Binder edits on a charged nuclease surface

How does a small helical protein grip a surface where arginines, lysines and glutamates surround exposed hydrophobic side chains? Covering the greasy patches is usually favorable, but it also strips water from nearby charges, which then need partners. This is the problem posed by our target, a Phage-Barnase-EndoU-ColicinE5/D-RelE like nuclease 3 domain-containing protein from Bacteria candidate phyla. Every structure and outcome here is a computational prediction, and none comes from an assay.

Target sequence: MVLTMDVQIDIKEVTIEFNEEKNLLLKETRKISFDEIIEAIDKNQILDDIEHRDKKRYLQQKILVVRVKNYVYAILYVRDKKRGVIFLKTIYPSRVLTKKYIK

Starting minibinder, 87 residues: QSPAEVAYDEFIKLIEKLEYMDEAGDTSKESIPKAKNLLRRYLRALKRIYGNSRYFQIWADDIKEEMLEFGFDEKDLSSIIEEVKNE

Predicted structure:
């Protein structure tokens, strides 16, 4: 509860950036967009915020777990603390996380 | 089935295989080649949409980074990406 609240507050209080070209690619091949993720964040649908497994290769890269309708997505993002920004890199739908959070 | 739907289905098959292997701790000599074949299928589906454009490369780099996290060999992944680009 408290950890989940802290994650949602932290994310909503920073500027969110993403690559517009990647956003179009996501819409074409993964049926989801960064716009939809941002809308879900605004509606308090963040479920978790997970460390990326390979921290040595992907410093400060994390995974945001977000519900959109009846599906759960993993969003790879990096935090730029100097600019007060998180940058969304990509979105994966996850059947494992969907089963975990949506029965 | 549209090219975008094919790419989506192949991506899902690959991600589900990777998630399964990760949960099971499966690094077997049987599962690694199967995941590599799913990578080839996914990259081929992307190539049908994007050709050898930089859009294809954006997605190839994206999935390569994830598979490196699962412990796949970088040279193997790069070789597969180049193989598909040259088809």

Each mutant is made from, and compared with, the incumbent, meaning the best design so far. Target residues are labelled as such, and all others belong to the binder.

1. Provided Y55N is present, the binder's predicted hold on the target stays about the same. On helix 3, Y55 hydrogen-bonds to target E21 and lies against target E21 and L25. Asparagine keeps only the leucine contact, suggesting that the ring and its hydrogen bond are dispensable. The starting design remains the incumbent.

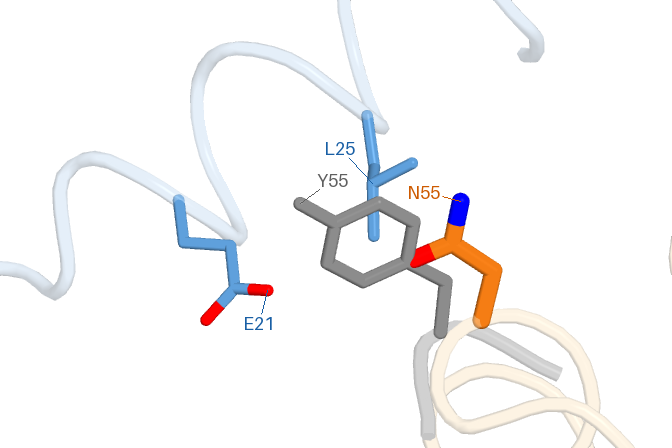
Y55N is shown with the old side chain in gray, the new one in orange, and target E21 and L25 in blue. The close-ups each come from a single predicted structure, whose polar contacts are dashed; the text counts only contacts that most of the models share.

2. Basically, Y8D with I58V pushes predicted binding far downward. On helix 1, Y8 rests against target R30 and K31, whereas aspartate only grazes target T29. On helix 3, valine preserves the contact of I58 with target L25. A poorly paired charge or a smaller hydrophobic side chain could be responsible, but the edits are not separated. Both are discarded.

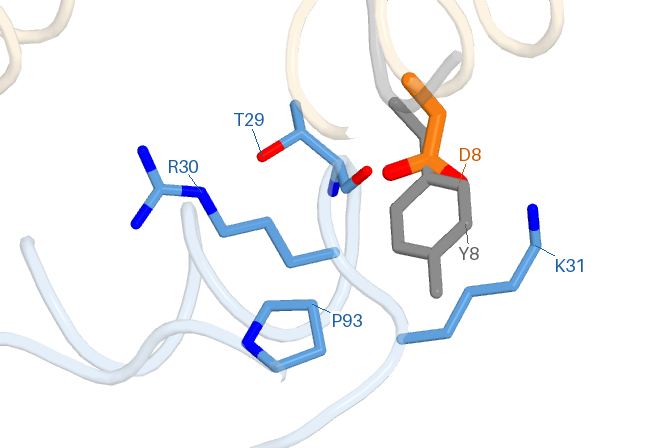
Y8D is shown with target T29, R30, K31 and P93.

3. The binder with Y50V and Y55V is a weaker predicted hit than the incumbent. Y50, on helix 2, covers target L25 and T29 and hydrogen-bonds to target E28. Neither valine makes a lasting target contact, and I58 also leaves target L25. Uncovering that leucine plausibly explains the decline, and the pair is dropped.

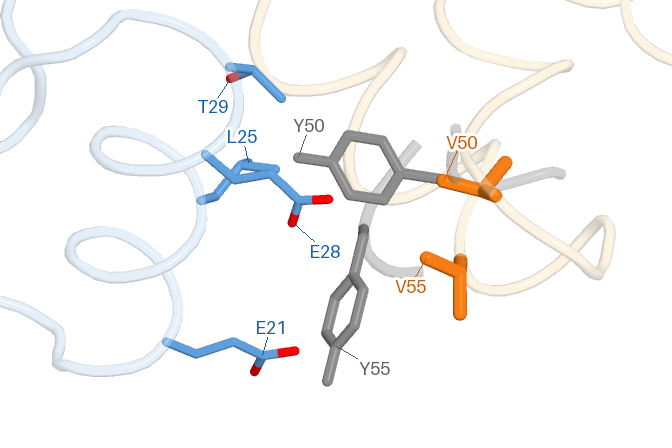
Y50V and Y55V are shown with target E21, L25, E28 and T29.

4. Once Y20D and D22W are in place, the binder is predicted to bind far more tightly. Both sit on helix 1. Y20 has no stable partner on the target, while D20 forms a salt bridge with target R95. Tryptophan replaces the salt bridge from D22 to target R53 with packing against that arginine. Either change could help, and this mutant alone cannot divide the credit. It becomes the incumbent.

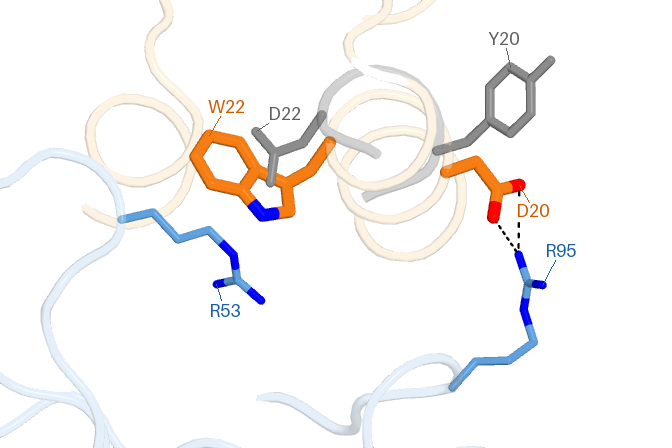
Y20D and D22W are shown with target R53 and R95.

5. Provided F11W and F70H are present, the modelled hold loosens. On helix 1, W11 meets target R30, Y92 and P93, just as F11 does. On helix 3, H70 keeps the phenylalanine's contact with target R53 but loses target Y92. Y50 also parts from target L25 and E28. The larger ring may shift the fit, or the lost tyrosine contact may matter. Neither edit is kept.

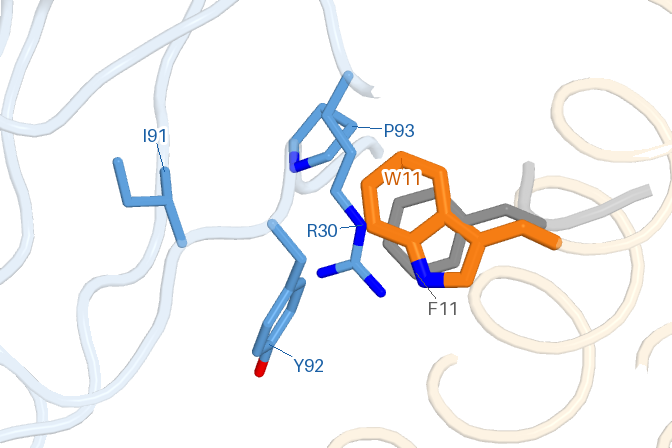
F11W is shown with target R30, I91, Y92 and P93.

6. Basically, Y55S pushes computed binding upward. Serine gives up target E21 but still touches target L25, while R54 settles against target E21 and I58 against target K22. A very small side chain may let helix 3 seat better, although the contacts do not clearly explain why asparagine brings no such gain in the starting design. Y55S joins the incumbent.

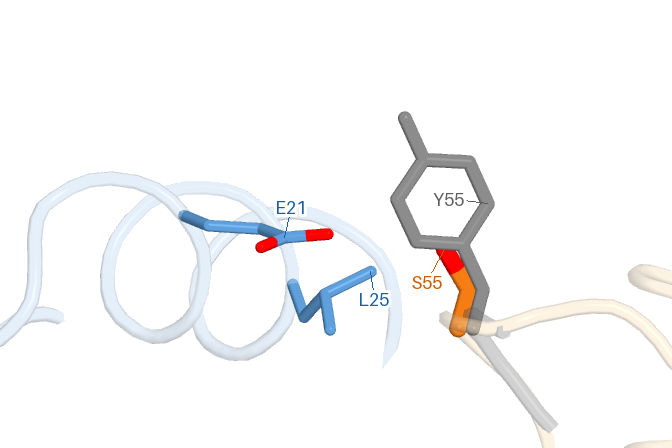
Y55S is shown with target E21 and L25.

7. The binder with W59L and E66I is a stronger predicted hit than the incumbent. On helix 3, W59 touches target K22, L25, L26, T29 and R30, of which leucine retains only L25. I66 trades the glutamate's hydrogen bond to target Y92 for nonpolar contact across target T90 and Y92, and E65 gains a salt bridge with target K22. Sparing a glutamate from burial may outweigh the lost tryptophan surface, though neither edit is tested alone. Both carry forward.

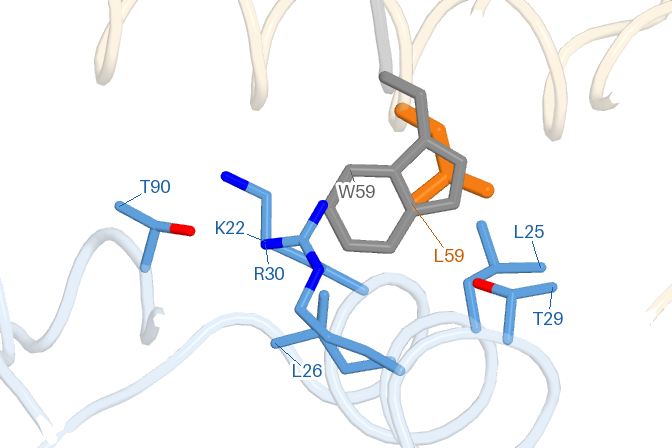
W59L is shown with target K22, L25, L26, T29, R30 and T90.

8. Once W22V is made, the binder is expected to bind about as before. Valine scarcely reaches target R53, against which tryptophan lies, so that packing seems to add little. Meanwhile, E23 replaces E16 in a salt bridge with target R95. The incumbent stands.

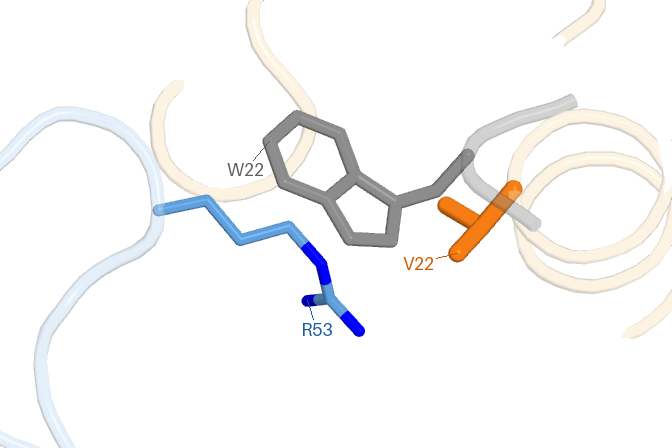
W22V is shown with target R53.

9. Provided E19K and I58R are present, the predicted grip loosens. On helix 1, E19 hydrogen-bonds to target S94 and the backbone of target R95, and touches target V96. Lysine abandons these for target Y92. R58 gains a salt bridge with target E21 but loses contact with target K22. Reversing a charge beside the target's arginine is a plausible cause, though I58R may contribute. The pair is set aside.

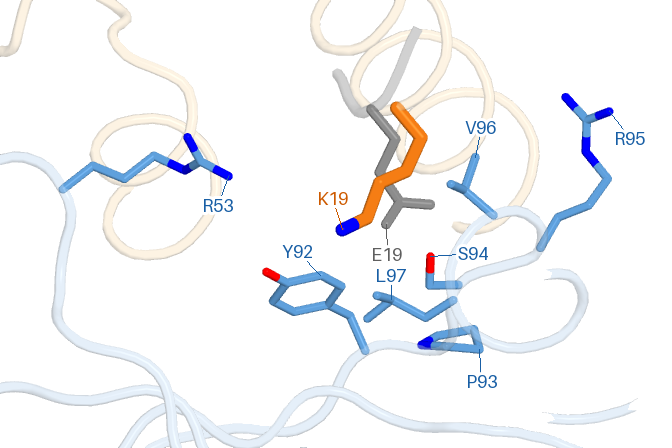
E19K is shown with target R53 and the target stretch from Y92 to L97.

10. Basically, D20N with F70K leaves predicted binding about level. N20 holds target R95 through a hydrogen bond in place of a salt bridge. K70 still lies against target Y92 and exchanges packing with target R53 for a backbone hydrogen bond. Keeping the same partners may be why the changes are tolerated. The incumbent is unchanged.

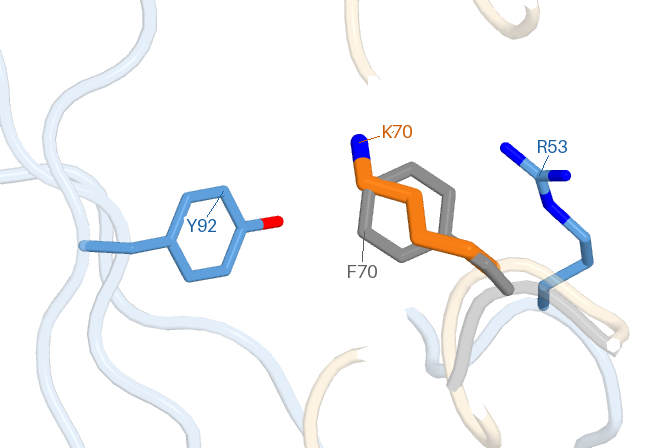
F70K is shown with target R53 and Y92.

11. The binder with I58L and E69T is predicted to be a hit comparable to the incumbent. L58 retains target E21 and L25. On helix 3, E69 touches target H52 and I63, forms a salt bridge with target R53 and hydrogen-bonds to target Y92. Threonine instead touches target H52 and L76 and hydrogen-bonds to target R53, apparently an even trade. Neither edit is retained.

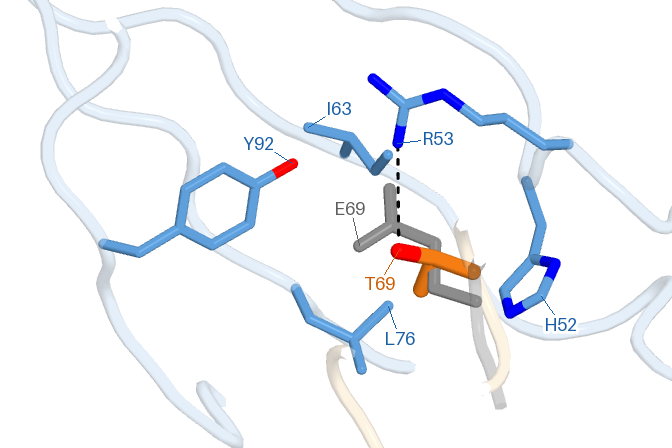
E69T is shown with target H52, R53, I63, L76 and Y92.

12. Once W22D restores the starting residue, the modelled binder binds much as before. Aspartate stays against target R53 and recovers its salt bridge. Because removing tryptophan alone costs so little, Y20D probably supplies the gain in mutant 4, although the surrounding design now differs. The incumbent keeps W22.

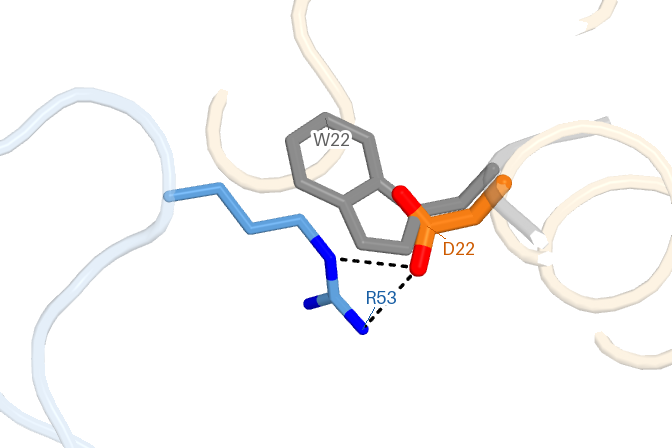
W22D is shown with target R53.

13. Provided Y8S and E19D are present, the predicted hold stays roughly steady. D19 preserves the glutamate's contacts with target S94, R95 and V96. S8 loses the tyrosine's packing and only brushes target T29 and K31, so losing the ring seems insufficient to explain mutant 2. The incumbent stays.

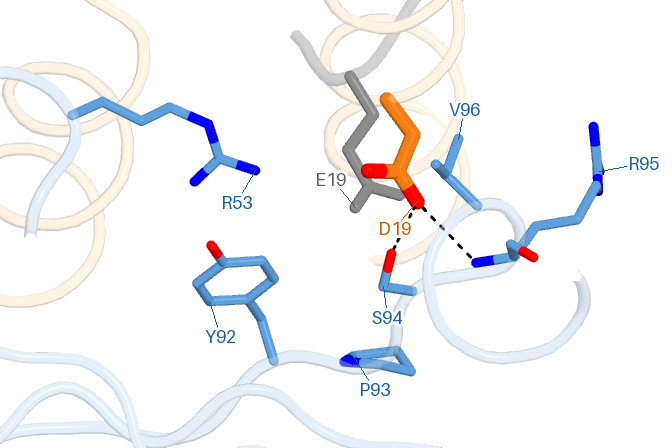
E19D is shown with target R53 and the target stretch from Y92 to V96.

14. Basically, E69H moves computed binding neither up nor down to any clear degree. Histidine keeps the glutamate's neighbors, adds target L76, and hydrogen-bonds to target R53 and Y92. The salt bridge appears replaceable, but the edit is not carried forward.

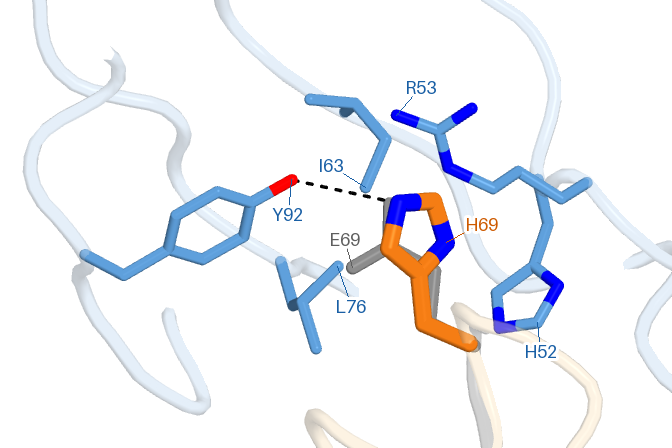
E69H is shown with target H52, R53, I63, L76 and Y92.

15. The binder with E69A is a predicted hit on a par with the incumbent. Alanine touches target H52 and L76 and cannot make side-chain hydrogen bonds. The polar contacts of E69 may therefore only repay the cost of taking it out of water. E69 remains in the incumbent.

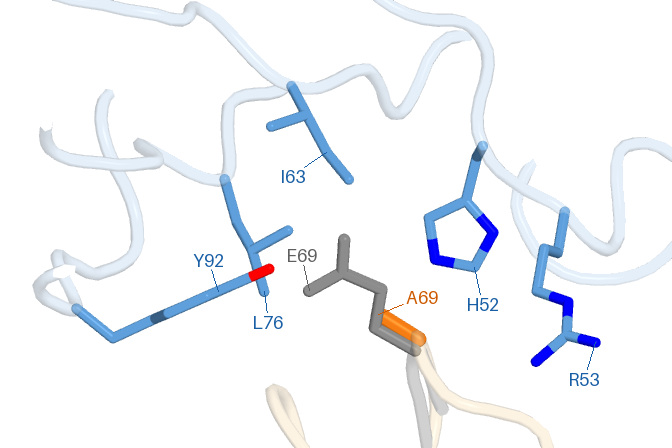
E69A is shown with target H52, R53, I63, L76 and Y92.

16. Once Y8A and I15A are introduced on helix 1, the binder is predicted to bind about as tightly as before. A8 gives up target R30 and K31, while its backbone hydrogen-bonds to that of target T29. A15 leaves target Y92 and just skims target P93. The contacts do not explain why so much trimming is tolerated. Neither edit is taken up.

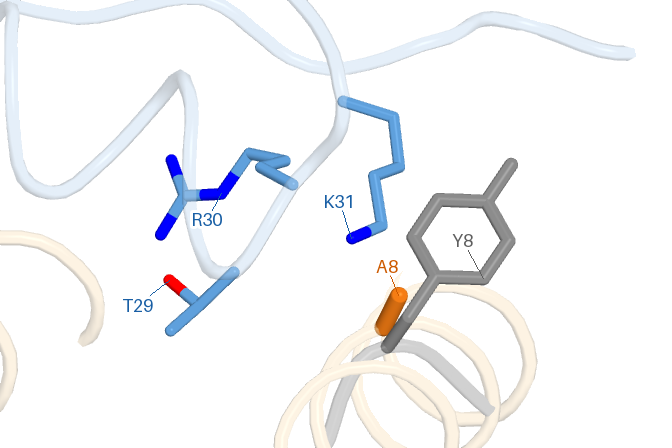
Y8A is shown with target T29, R30 and K31.

17. Provided A4R and L68R are present, the expected hold is little changed. On helix 1, A4 hardly reaches the target, whereas R4 forms a salt bridge with target E28. On helix 3, R68 keeps the leucine's contact with target Y58 and adds a hydrogen bond to it, but sits near the like charge of target R57. Attraction and repulsion may cancel, and the incumbent stands.

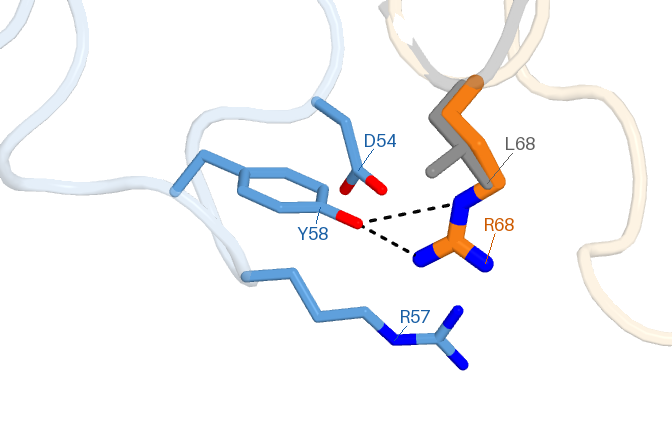
L68R is shown with target D54, R57 and Y58.

The best design overall is mutant 7, which carries Y20D, D22W, Y55S, W59L and E66I and is predicted to bind far better than the start.

Final sequence: QSPAEVAYDEFIKLIEKLEDMWEAGDTSKESIPKAKNLLRRYLRALKRIYGNSRSFQILADDIKEIMLEFGFDEKDLSSIIEEVKNE

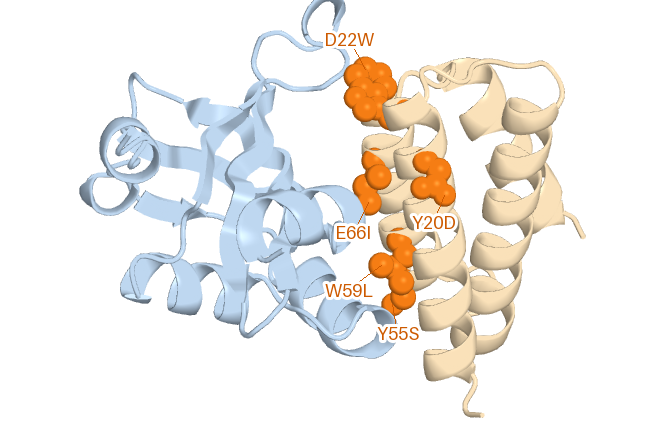
The final complex is shown with the target in pale blue, the binder in pale orange, and side chains that differ from the start as orange spheres.

Against this target, the predictions favor acidic or hydrogen-bonding side chains on helix 1 facing target S94 and R95: glutamate or aspartate at binder position 19, and aspartate or perhaps asparagine at 20. They favor nonpolar cover for target Y92, supplied by F11, I66 and F70, and for target L25, supplied by Y50 and medium-sized aliphatic residues at 58 and 59, with a small serine at 55. Around these patches, the final model pairs R54 with target E21, D62 with target K22 and R30, and E65 with target K22 and K89, although no mutant tests those binder positions.

Binder positions 22 and 69 accept varied chemistry, and position 8 tolerates small neutral residues. The changes to avoid are known only as pairs: Y8D with I58V above all, then valines at 50 and 55, F11W with F70H, and positive charges at 19 and 58.